# Tuning an antibody Fv against a bacterial KOW domain-containing protein

The target, a bacterial KOW domain-containing protein (possibly one domain of it): MYLIHAAPKKIKLILNILKKVEELKVYETKLPDYLFVNVDPSRFLPEEFVTAARIEYFKGSYTTFLKDAGRISELIKKEIYPPGTPVRIVGGRYEGFSGIVKGMSGEKYNVEVSVWGAILRAECPPSEVKKTEARF

The starting Fv: VH: EVQLQQSGPELVKPGASVKMSCKASGYPQTSNIFHWVKQKPGQGLEWIGYINLKNGKTKYNEKFKGKATLTSDKSSSTAYMELSSLASEDSAVYYCARDWFTGGRWYWGQGTLVTVSA VL: NIMMTQSPSSLAVSAGEKVTMSCKSSQSVYNDDEELNYLAWYQQKPGQSPKLLIYWASIRKSGVPDRFTGSGSGTDFTLTISSVQAEDLAVYYCHQSYRGNTFGGGTKLEIK

A model of the two together, with the target as the first chain:
Amino acid sequence: MYLIHAAPKKIKLILNILKKVEELKVYETKLPDYLFVNVDPSRFLPEEFVTAARIEYFKGSYTTFLKDAGRISELIKKEIYPPGTPVRIVGGRYEGFSGIVKGMSGEKYNVEVSVWGAILRAECPPSEVKKTEARF
Amino acid sequence: EVQLQQSGPELVKPGASVKMSCKASGYPQTSNIFHWVKQKPGQGLEWIGYINLKNGKTKYNEKFKGKATLTSDKSSSTAYMELSSLASEDSAVYYCARDWFTGGRWYWGQGTLVTVSA
Amino acid sequence: NIMMTQSPSSLAVSAGEKVTMSCKSSQSVYNDDEELNYLAWYQQKPGQSPKLLIYWASIRKSGVPDRFTGSGSGTDFTLTISSVQAEDLAVYYCHQSYRGNTFGGGTKLEIK
Repeated sequence: MYLIHAAPKKIKLILNILKKVEELKVYETKLPDYLFVNVDPSRFLPEEFVTAARIEYFKGSYTTFLKDAGRISELIKKEIYPPGTPVRIVGGRYEGFSGIVKGMSGEKYNVEVSVWGAILRAECPPSEVKKTEARF
Repeated sequence: EVQLQQSGPELVKPGASVKMSCKASGYPQTSNIFHWVKQKPGQGLEWIGYINLKNGKTKYNEKFKGKATLTSDKSSSTAYMELSSLASEDSAVYYCARDWFTGGRWYWGQGTLVTVSA
Repeated sequence: NIMMTQSPSSLAVSAGEKVTMSCKSSQSVYNDDEELNYLAWYQQKPGQSPKLLIYWASIRKSGVPDRFTGSGSGTDFTLTISSVQAEDLAVYYCHQSYRGNTFGGGTKLEIK
């Protein structure tokens, strides 16, 4: 079983490609930044998508992976951050900026981001957010 | 990488037929759709049709029905186009292109020059 | 059939200048289910086969320089070259693959 991790917009495009490949079975999840496939997807993706994604091999079936999904999510982000947690944006549009978690909307954090002295609101997948010891 | 090797140039007389080939090799092999495109000297690109090498299905631009015939050999990953009843307006470069996925990203062969000379 | 109209038919610019060219389709090339525009841009240099620059209106093929940008949706599309270089001398074609396959008439780019 192979895991594909990428930005949600890239995952949608990758899904459109891989759904057309007869040799592949694609397993969609409720996590917008992940796809699961039964065969190495790098053979079937244009280079621009292979380089934009993290592709990892897992021993076992999709069912075995579902049991492990919580552990994988926690290893990527360590924990679910409660409202008020100071974070750094480590991916996406606001990469490198600091923020405060305000909660979750679906599978994404709502983050209040400080950008050039302005306060903005962003929806950030857990993969793009890391807890920090910053002064907030 | 995907490679498309087209057959060499053809010099033919009016009224004759010509059959050209397009052989695919390399990685990845994600689509079985092979397109053919005509380009007359100094002019634009015209889509002729496609063939699906997996099932032999074809679709033609109406303009080329009766002129072009698309066939294939799945075992050798080769697409063929035959042009019949050749005339001077059929003198062109003919490209094959492999569709990465239907509706988008094509990989092109080097072209086959056909010259119809009286 | 979907007709594709490119403009201008030709233009000449100095190296370093910004170039914008237009492609318009007679019908939408947007696939509602996939949320994608089936519009590609090709570059054809003299004596060469067409080379893909951009597909799905805005996705650059690997190896295409960042100065090439595709934009637009539905029926109106634009290719922009932010700082033209000498090697960009070519004819540029748009291509729809939503219903059948249709190429635009091309835009010839010359460098002064």

Numbering is sequential along each chain. All structures and outcomes here are computed predictions, not measurements.

The site has two parts, target Lys12 to Glu22 and Arg43 to Phe49, each mixing charged and hydrophobic residues. At the first, light-chain Trp56 covers target Leu13 and Ile17, while light-chain Glu34 and heavy-chain Lys54 form salt bridges with target Lys20 and Glu22, respectively. At the second, heavy-chain Trp100 lies against target Leu45 and Pro46, and light-chain Tyr55 hydrogen-bonds to target Glu48.

Each design is built on and compared with the best so far, called the parent.

1. With heavy-chain Phe101Tyr, the modelled interface improves. Both rings rest against target Lys20 and Val21. Elsewhere, heavy-chain Trp100 gains packing against target Phe44, and light-chain Trp56 against target Phe49. The added hydroxyl has no evident partner, so the benefit may come from a subtle reseating of the Fv. This becomes the parent.

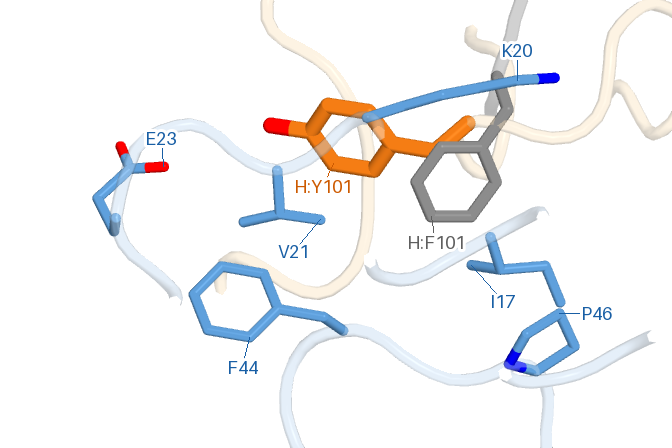
Heavy-chain Phe101Tyr, old side chain gray and new orange, with target residues including Lys20 and Val21 in blue. Only one of the repeated predictions is pictured each time, with dashes for its possible hydrogen bonds; the text counts only contacts that most of the models share.

2. Light-chain Ile59Thr is predicted to be severely damaging. The CDR-L2 isoleucine only grazes target Leu13 and Phe49, yet with threonine the Fv cannot be placed reliably. A polar group may suit this hydrophobic edge poorly, though such light contacts hardly explain so large an effect.

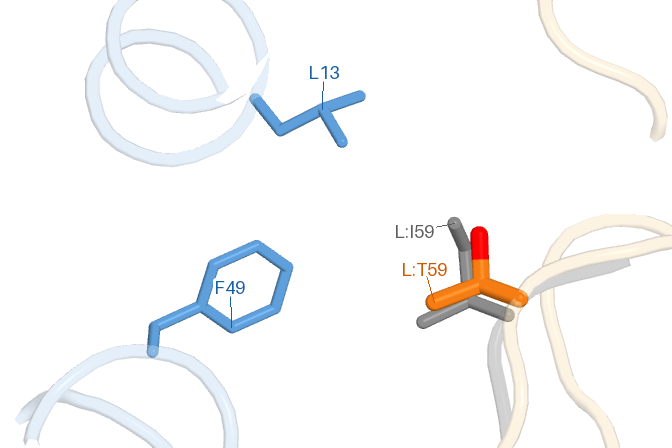
Light-chain Ile59Thr overlaid on the parent's pose, near target Leu13 and Phe49.

3. Heavy-chain Gln29Leu with light-chain Tyr98Leu underperforms badly in silico. The glutamine brushes target Arg43 and Phe44, and the tyrosine has no persistent target contact. The mutant has no dependable binding mode, which these contacts do not explain, and neither mutation is kept.

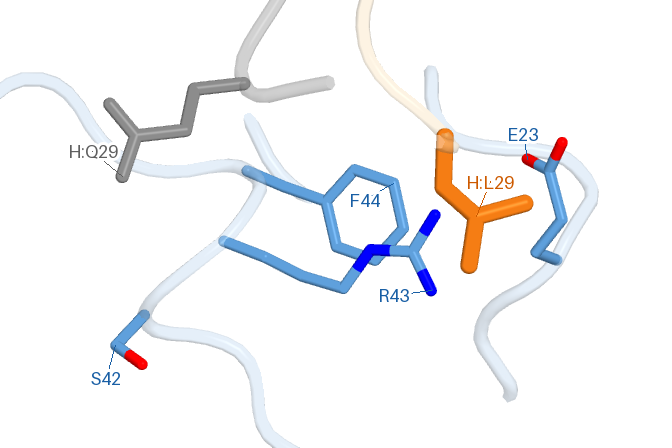
Heavy-chain Gln29Leu overlaid on the parent's pose, beside target Arg43 and Phe44.

4. With light-chain Trp56Val, the modelled interface deteriorates sharply. The CDR-L2 indole spans target Leu13, Ile17 and Phe49, linking both parts of the site. Valine is also hydrophobic but probably too small to cover this patch, and the docking becomes uncertain. The tryptophan stays.

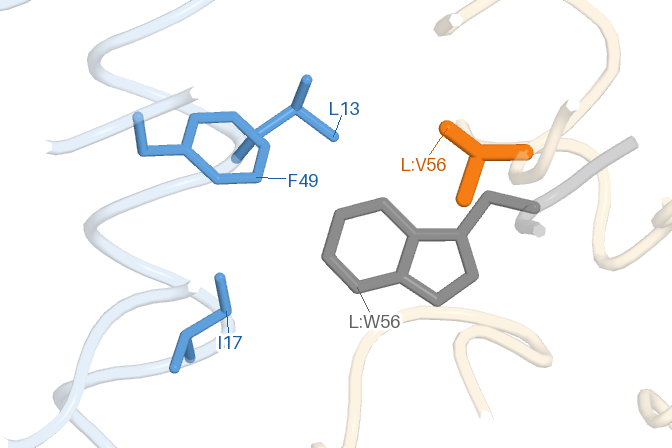
Light-chain Trp56Val with target Leu13, Ile17 and Phe49.

5. Heavy-chain Tyr101Phe plus light-chain Leu36Met is predicted to be highly damaging. In the parent, the tyrosine meets target Lys20 and Val21, and the CDR-L1 leucine meets target Leu13 and Asn16. No convincing complex emerges for the mutant. Phenylalanine merely restores the starting residue, so suspicion also falls on the longer, more flexible methionine.

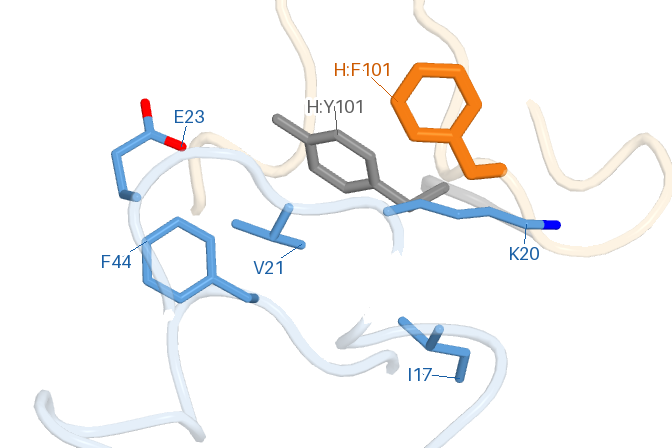
Heavy-chain Tyr101Phe near target Ile17, Lys20 and Val21.

6. Combining heavy-chain Tyr101Arg with light-chain Ser62Glu gives a design that greatly underperforms in silico. Its placement is unresolved, so only the parent offers clues. Arginine would put positive charge near target Lys20. Glutamate replaces a serine that nestles against target Glu47 and Glu48, with a backbone hydrogen bond to the latter. Charge repulsion is plausible at either position.

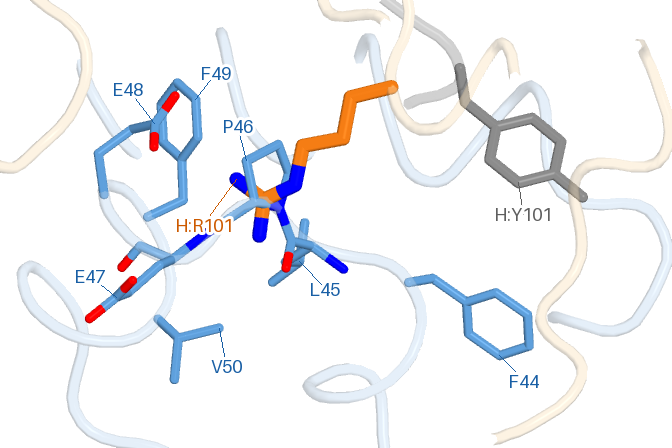
Heavy-chain Tyr101Arg overlaid on the parent's pose, with target Phe44 through Val50.

7. With heavy-chain Pro28Gly, Gln29Leu and Trp100Glu, the modelled interface deteriorates. Glycine loses the proline's contact with target Arg43, and leucine only skims target Phe44. Glutamate gives up the tryptophan's packing across target Phe44, Leu45 and Pro46. Light-chain Trp56 picks up target Asn16, evidently without compensating. The lost indole looks costly, but this design alone cannot separate the mutations.

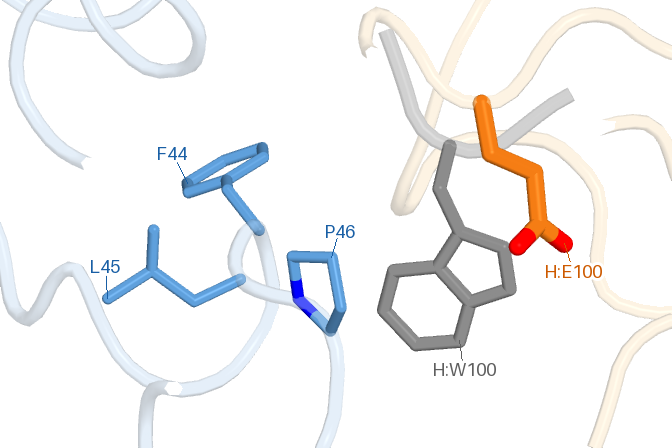
Heavy-chain Trp100Glu with target Phe44, Leu45 and Pro46.

8. Light-chain Leu36Asn, Trp56Ile and Lys61His together are predicted to be very damaging. The leucine and tryptophan both cover target Leu13 and its surroundings, whereas the lysine scarcely reaches target Glu48. The mutant has no well-defined pose. Lost hydrophobic coverage would agree with design 4, although any of these mutations could contribute.

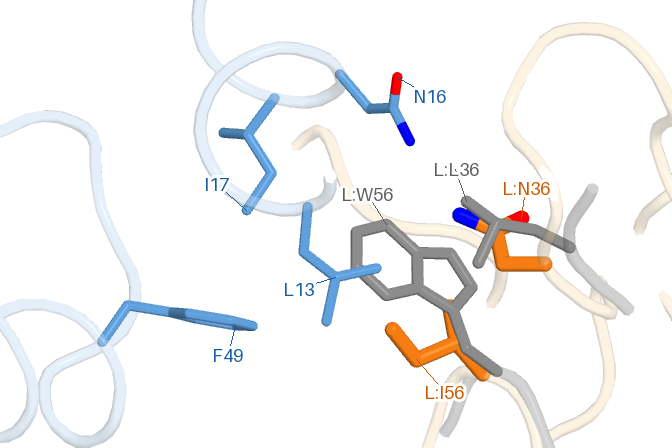
Light-chain Trp56Ile and Leu36Asn with target Leu13, Asn16, Ile17 and Phe49.

9. Heavy-chain Trp100Glu on its own underperforms in silico. Packing against target Phe44, Leu45 and Pro46 disappears again. Heavy-chain Tyr101 also loses target Val21, and light-chain Tyr38 loses its hydrogen bond to target Lys20. A carboxylate seems a poor match for this nonpolar surface, and the ring may help seat neighbouring residues. The parent is still design 1.

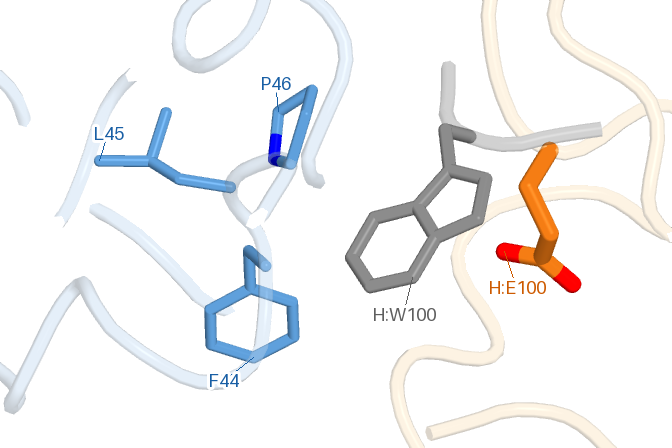
Heavy-chain Trp100Glu beside target Phe44, Leu45 and Pro46.

10. Light-chain Leu36Val, Ser58Asp and Tyr98Leu together outperform the parent in silico. Valine touches target Leu13 and Asn16 more lightly than leucine, and the other two positions make no lasting target contact before or after. Light-chain Asp33 and Glu34 gain backbone hydrogen bonds to target Lys12 and Asn16, respectively, while light-chain Glu35 loses its salt bridge to that lysine. A shorter side chain may let CDR-L1 settle differently, but no mutation is isolated. All three carry forward.

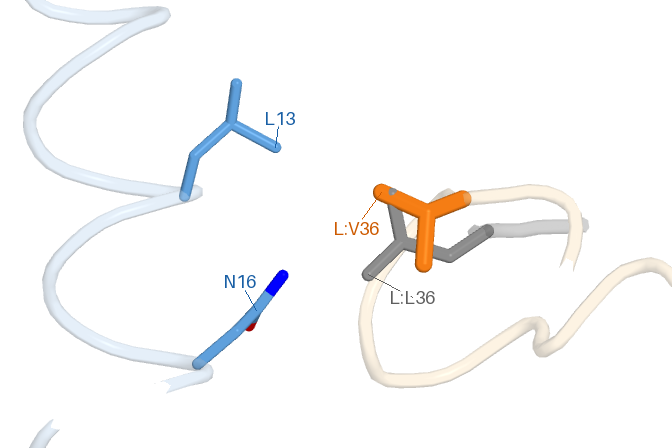
Light-chain Leu36Val with target Leu13 and Asn16.

11. Heavy-chain Gln29Tyr is predicted to be tolerated, with no clear gain. In this parent the glutamine already lies against target Phe44, and tyrosine extends the contact to target Arg43. Extra packing here apparently adds little, so the parent stands.

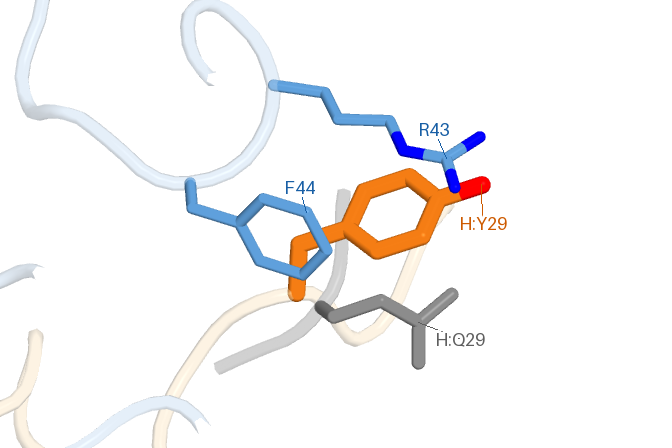
Heavy-chain Gln29Tyr with target Arg43 and Phe44.

12. Light-chain Arg99Ser leaves the modelled interface about as good as before. Neither residue engages the target steadily from this CDR-L3 position, which probably explains the indifference. Heavy-chain Lys54 gains packing against target Glu22, but the mutation is not kept.

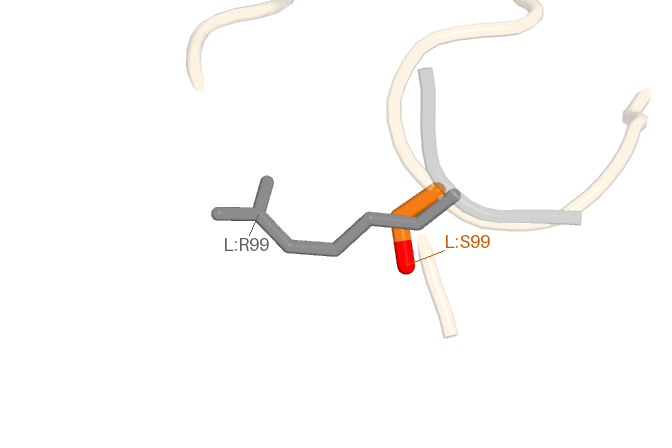
Light-chain Arg99Ser, with no target residue near enough to draw.

13. Heavy-chain Arg105Phe with light-chain Lys61Arg is predicted to be advantageous. The heavy-chain arginine's contact with target Pro46 and salt bridge to target Glu48 vanish, and phenylalanine replaces neither. Light-chain position 61 still just grazes that glutamate. However, heavy-chain Trp106 now meets target Pro46, heavy-chain Trp100 hydrogen-bonds to the target Phe44 backbone, and heavy-chain Lys54 leans on target Glu22, although light-chain Trp56 loses target Phe49. The gain looks indirect, perhaps through CDR-H3 rearranging, and belongs to the pair. This becomes the parent.

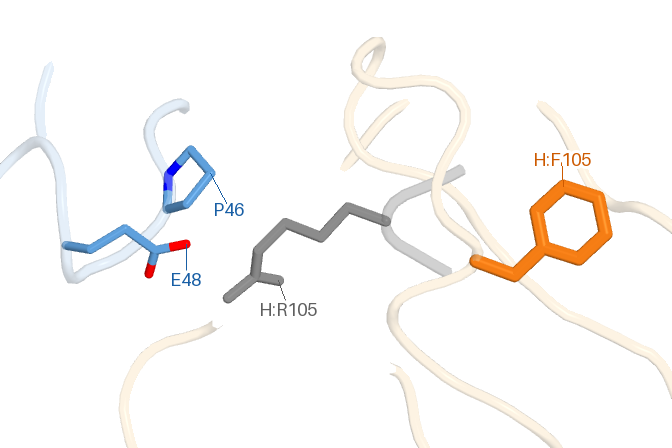
Heavy-chain Arg105Phe with target Pro46 and Glu48.

14. With heavy-chain Tyr101Arg plus light-chain Val36Tyr and Arg61Gln, the modelled interface deteriorates drastically. The parent's heavy-chain Tyr101 lies against target Lys20 and Val21, with a backbone hydrogen bond to the lysine, while both light-chain residues make only glancing contacts. The mutant cannot be docked with confidence. Arginine may be repelled, as suggested for design 6, or the new tyrosine may crowd target Leu13 and Asn16.

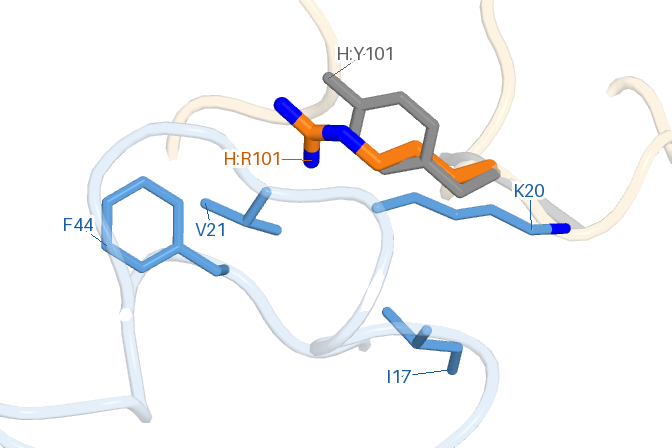
Heavy-chain Tyr101Arg with target Ile17, Lys20, Val21 and Phe44.

15. Heavy-chain Trp100Phe with light-chain Ser62Ala roughly matches the parent in silico. Phenylalanine loses the indole's hydrogen bond but still covers target Phe44, Leu45 and Pro46. Alanine loses the hydrogen bond to target Glu47 but keeps the packing and the backbone hydrogen bond to target Glu48. Shape seems to matter more than those side-chain bonds, though a new hydrogen bond from heavy-chain Asn32 to target Glu23 may compensate. The parent is retained.

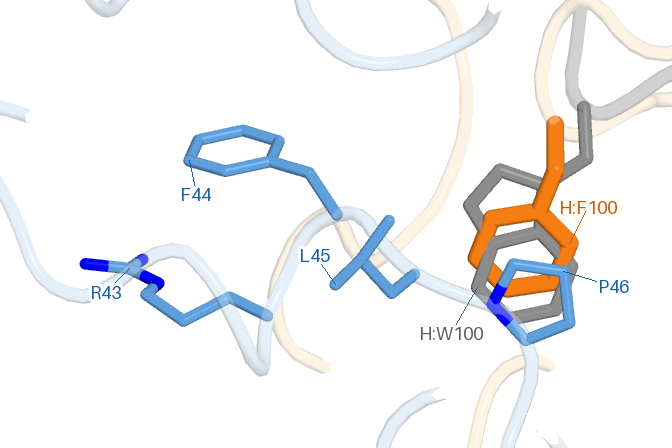
Heavy-chain Trp100Phe with target Arg43, Phe44, Leu45 and Pro46.

Design 13 is the best overall, far outperforming the start in silico with a confidently predicted interface. It carries heavy-chain Phe101Tyr and Arg105Phe, and light-chain Leu36Val, Ser58Asp, Lys61Arg and Tyr98Leu.

Its sequence: VH: EVQLQQSGPELVKPGASVKMSCKASGYPQTSNIFHWVKQKPGQGLEWIGYINLKNGKTKYNEKFKGKATLTSDKSSSTAYMELSSLASEDSAVYYCARDWYTGGFWYWGQGTLVTVSA VL: NIMMTQSPSSLAVSAGEKVTMSCKSSQSVYNDDEEVNYLAWYQQKPGQSPKLLIYWADIRRSGVPDRFTGSGSGTDFTLTISSVQAEDLAVYYCHQSLRGNTFGGGTKLEIK

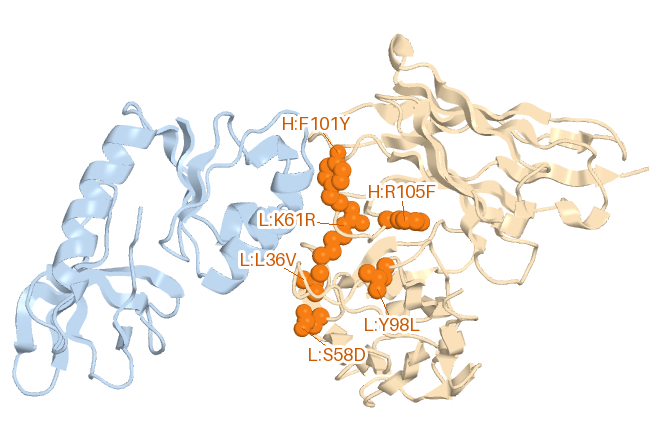
The final complex, target pale blue and binder pale orange, with side chains that differ from the start as orange spheres.

For this target, the predictions favor an aromatic core: tryptophan or phenylalanine at heavy-chain 100 over target Phe44 to Pro46, tyrosine at heavy-chain 101 against target Lys20 and Val21, and tryptophan at light-chain 56 over target Leu13 and Ile17. Around it, they favor serine or alanine at light-chain 62 and, tentatively, a compact hydrophobic residue such as valine at light-chain 36. The best model also keeps polar partners that were never varied: light-chain Glu34 and Tyr38 for target Lys20, heavy-chain Lys54 for target Glu22, and light-chain Tyr55 for target Glu48.

The predictions disfavor a small aliphatic residue at light-chain 56, threonine at light-chain 59 and glutamate at heavy-chain 100. Arginine at heavy-chain 101 and glutamate at light-chain 62, each near a like charge on the target, also look worth avoiding, though that evidence comes only from combined mutations.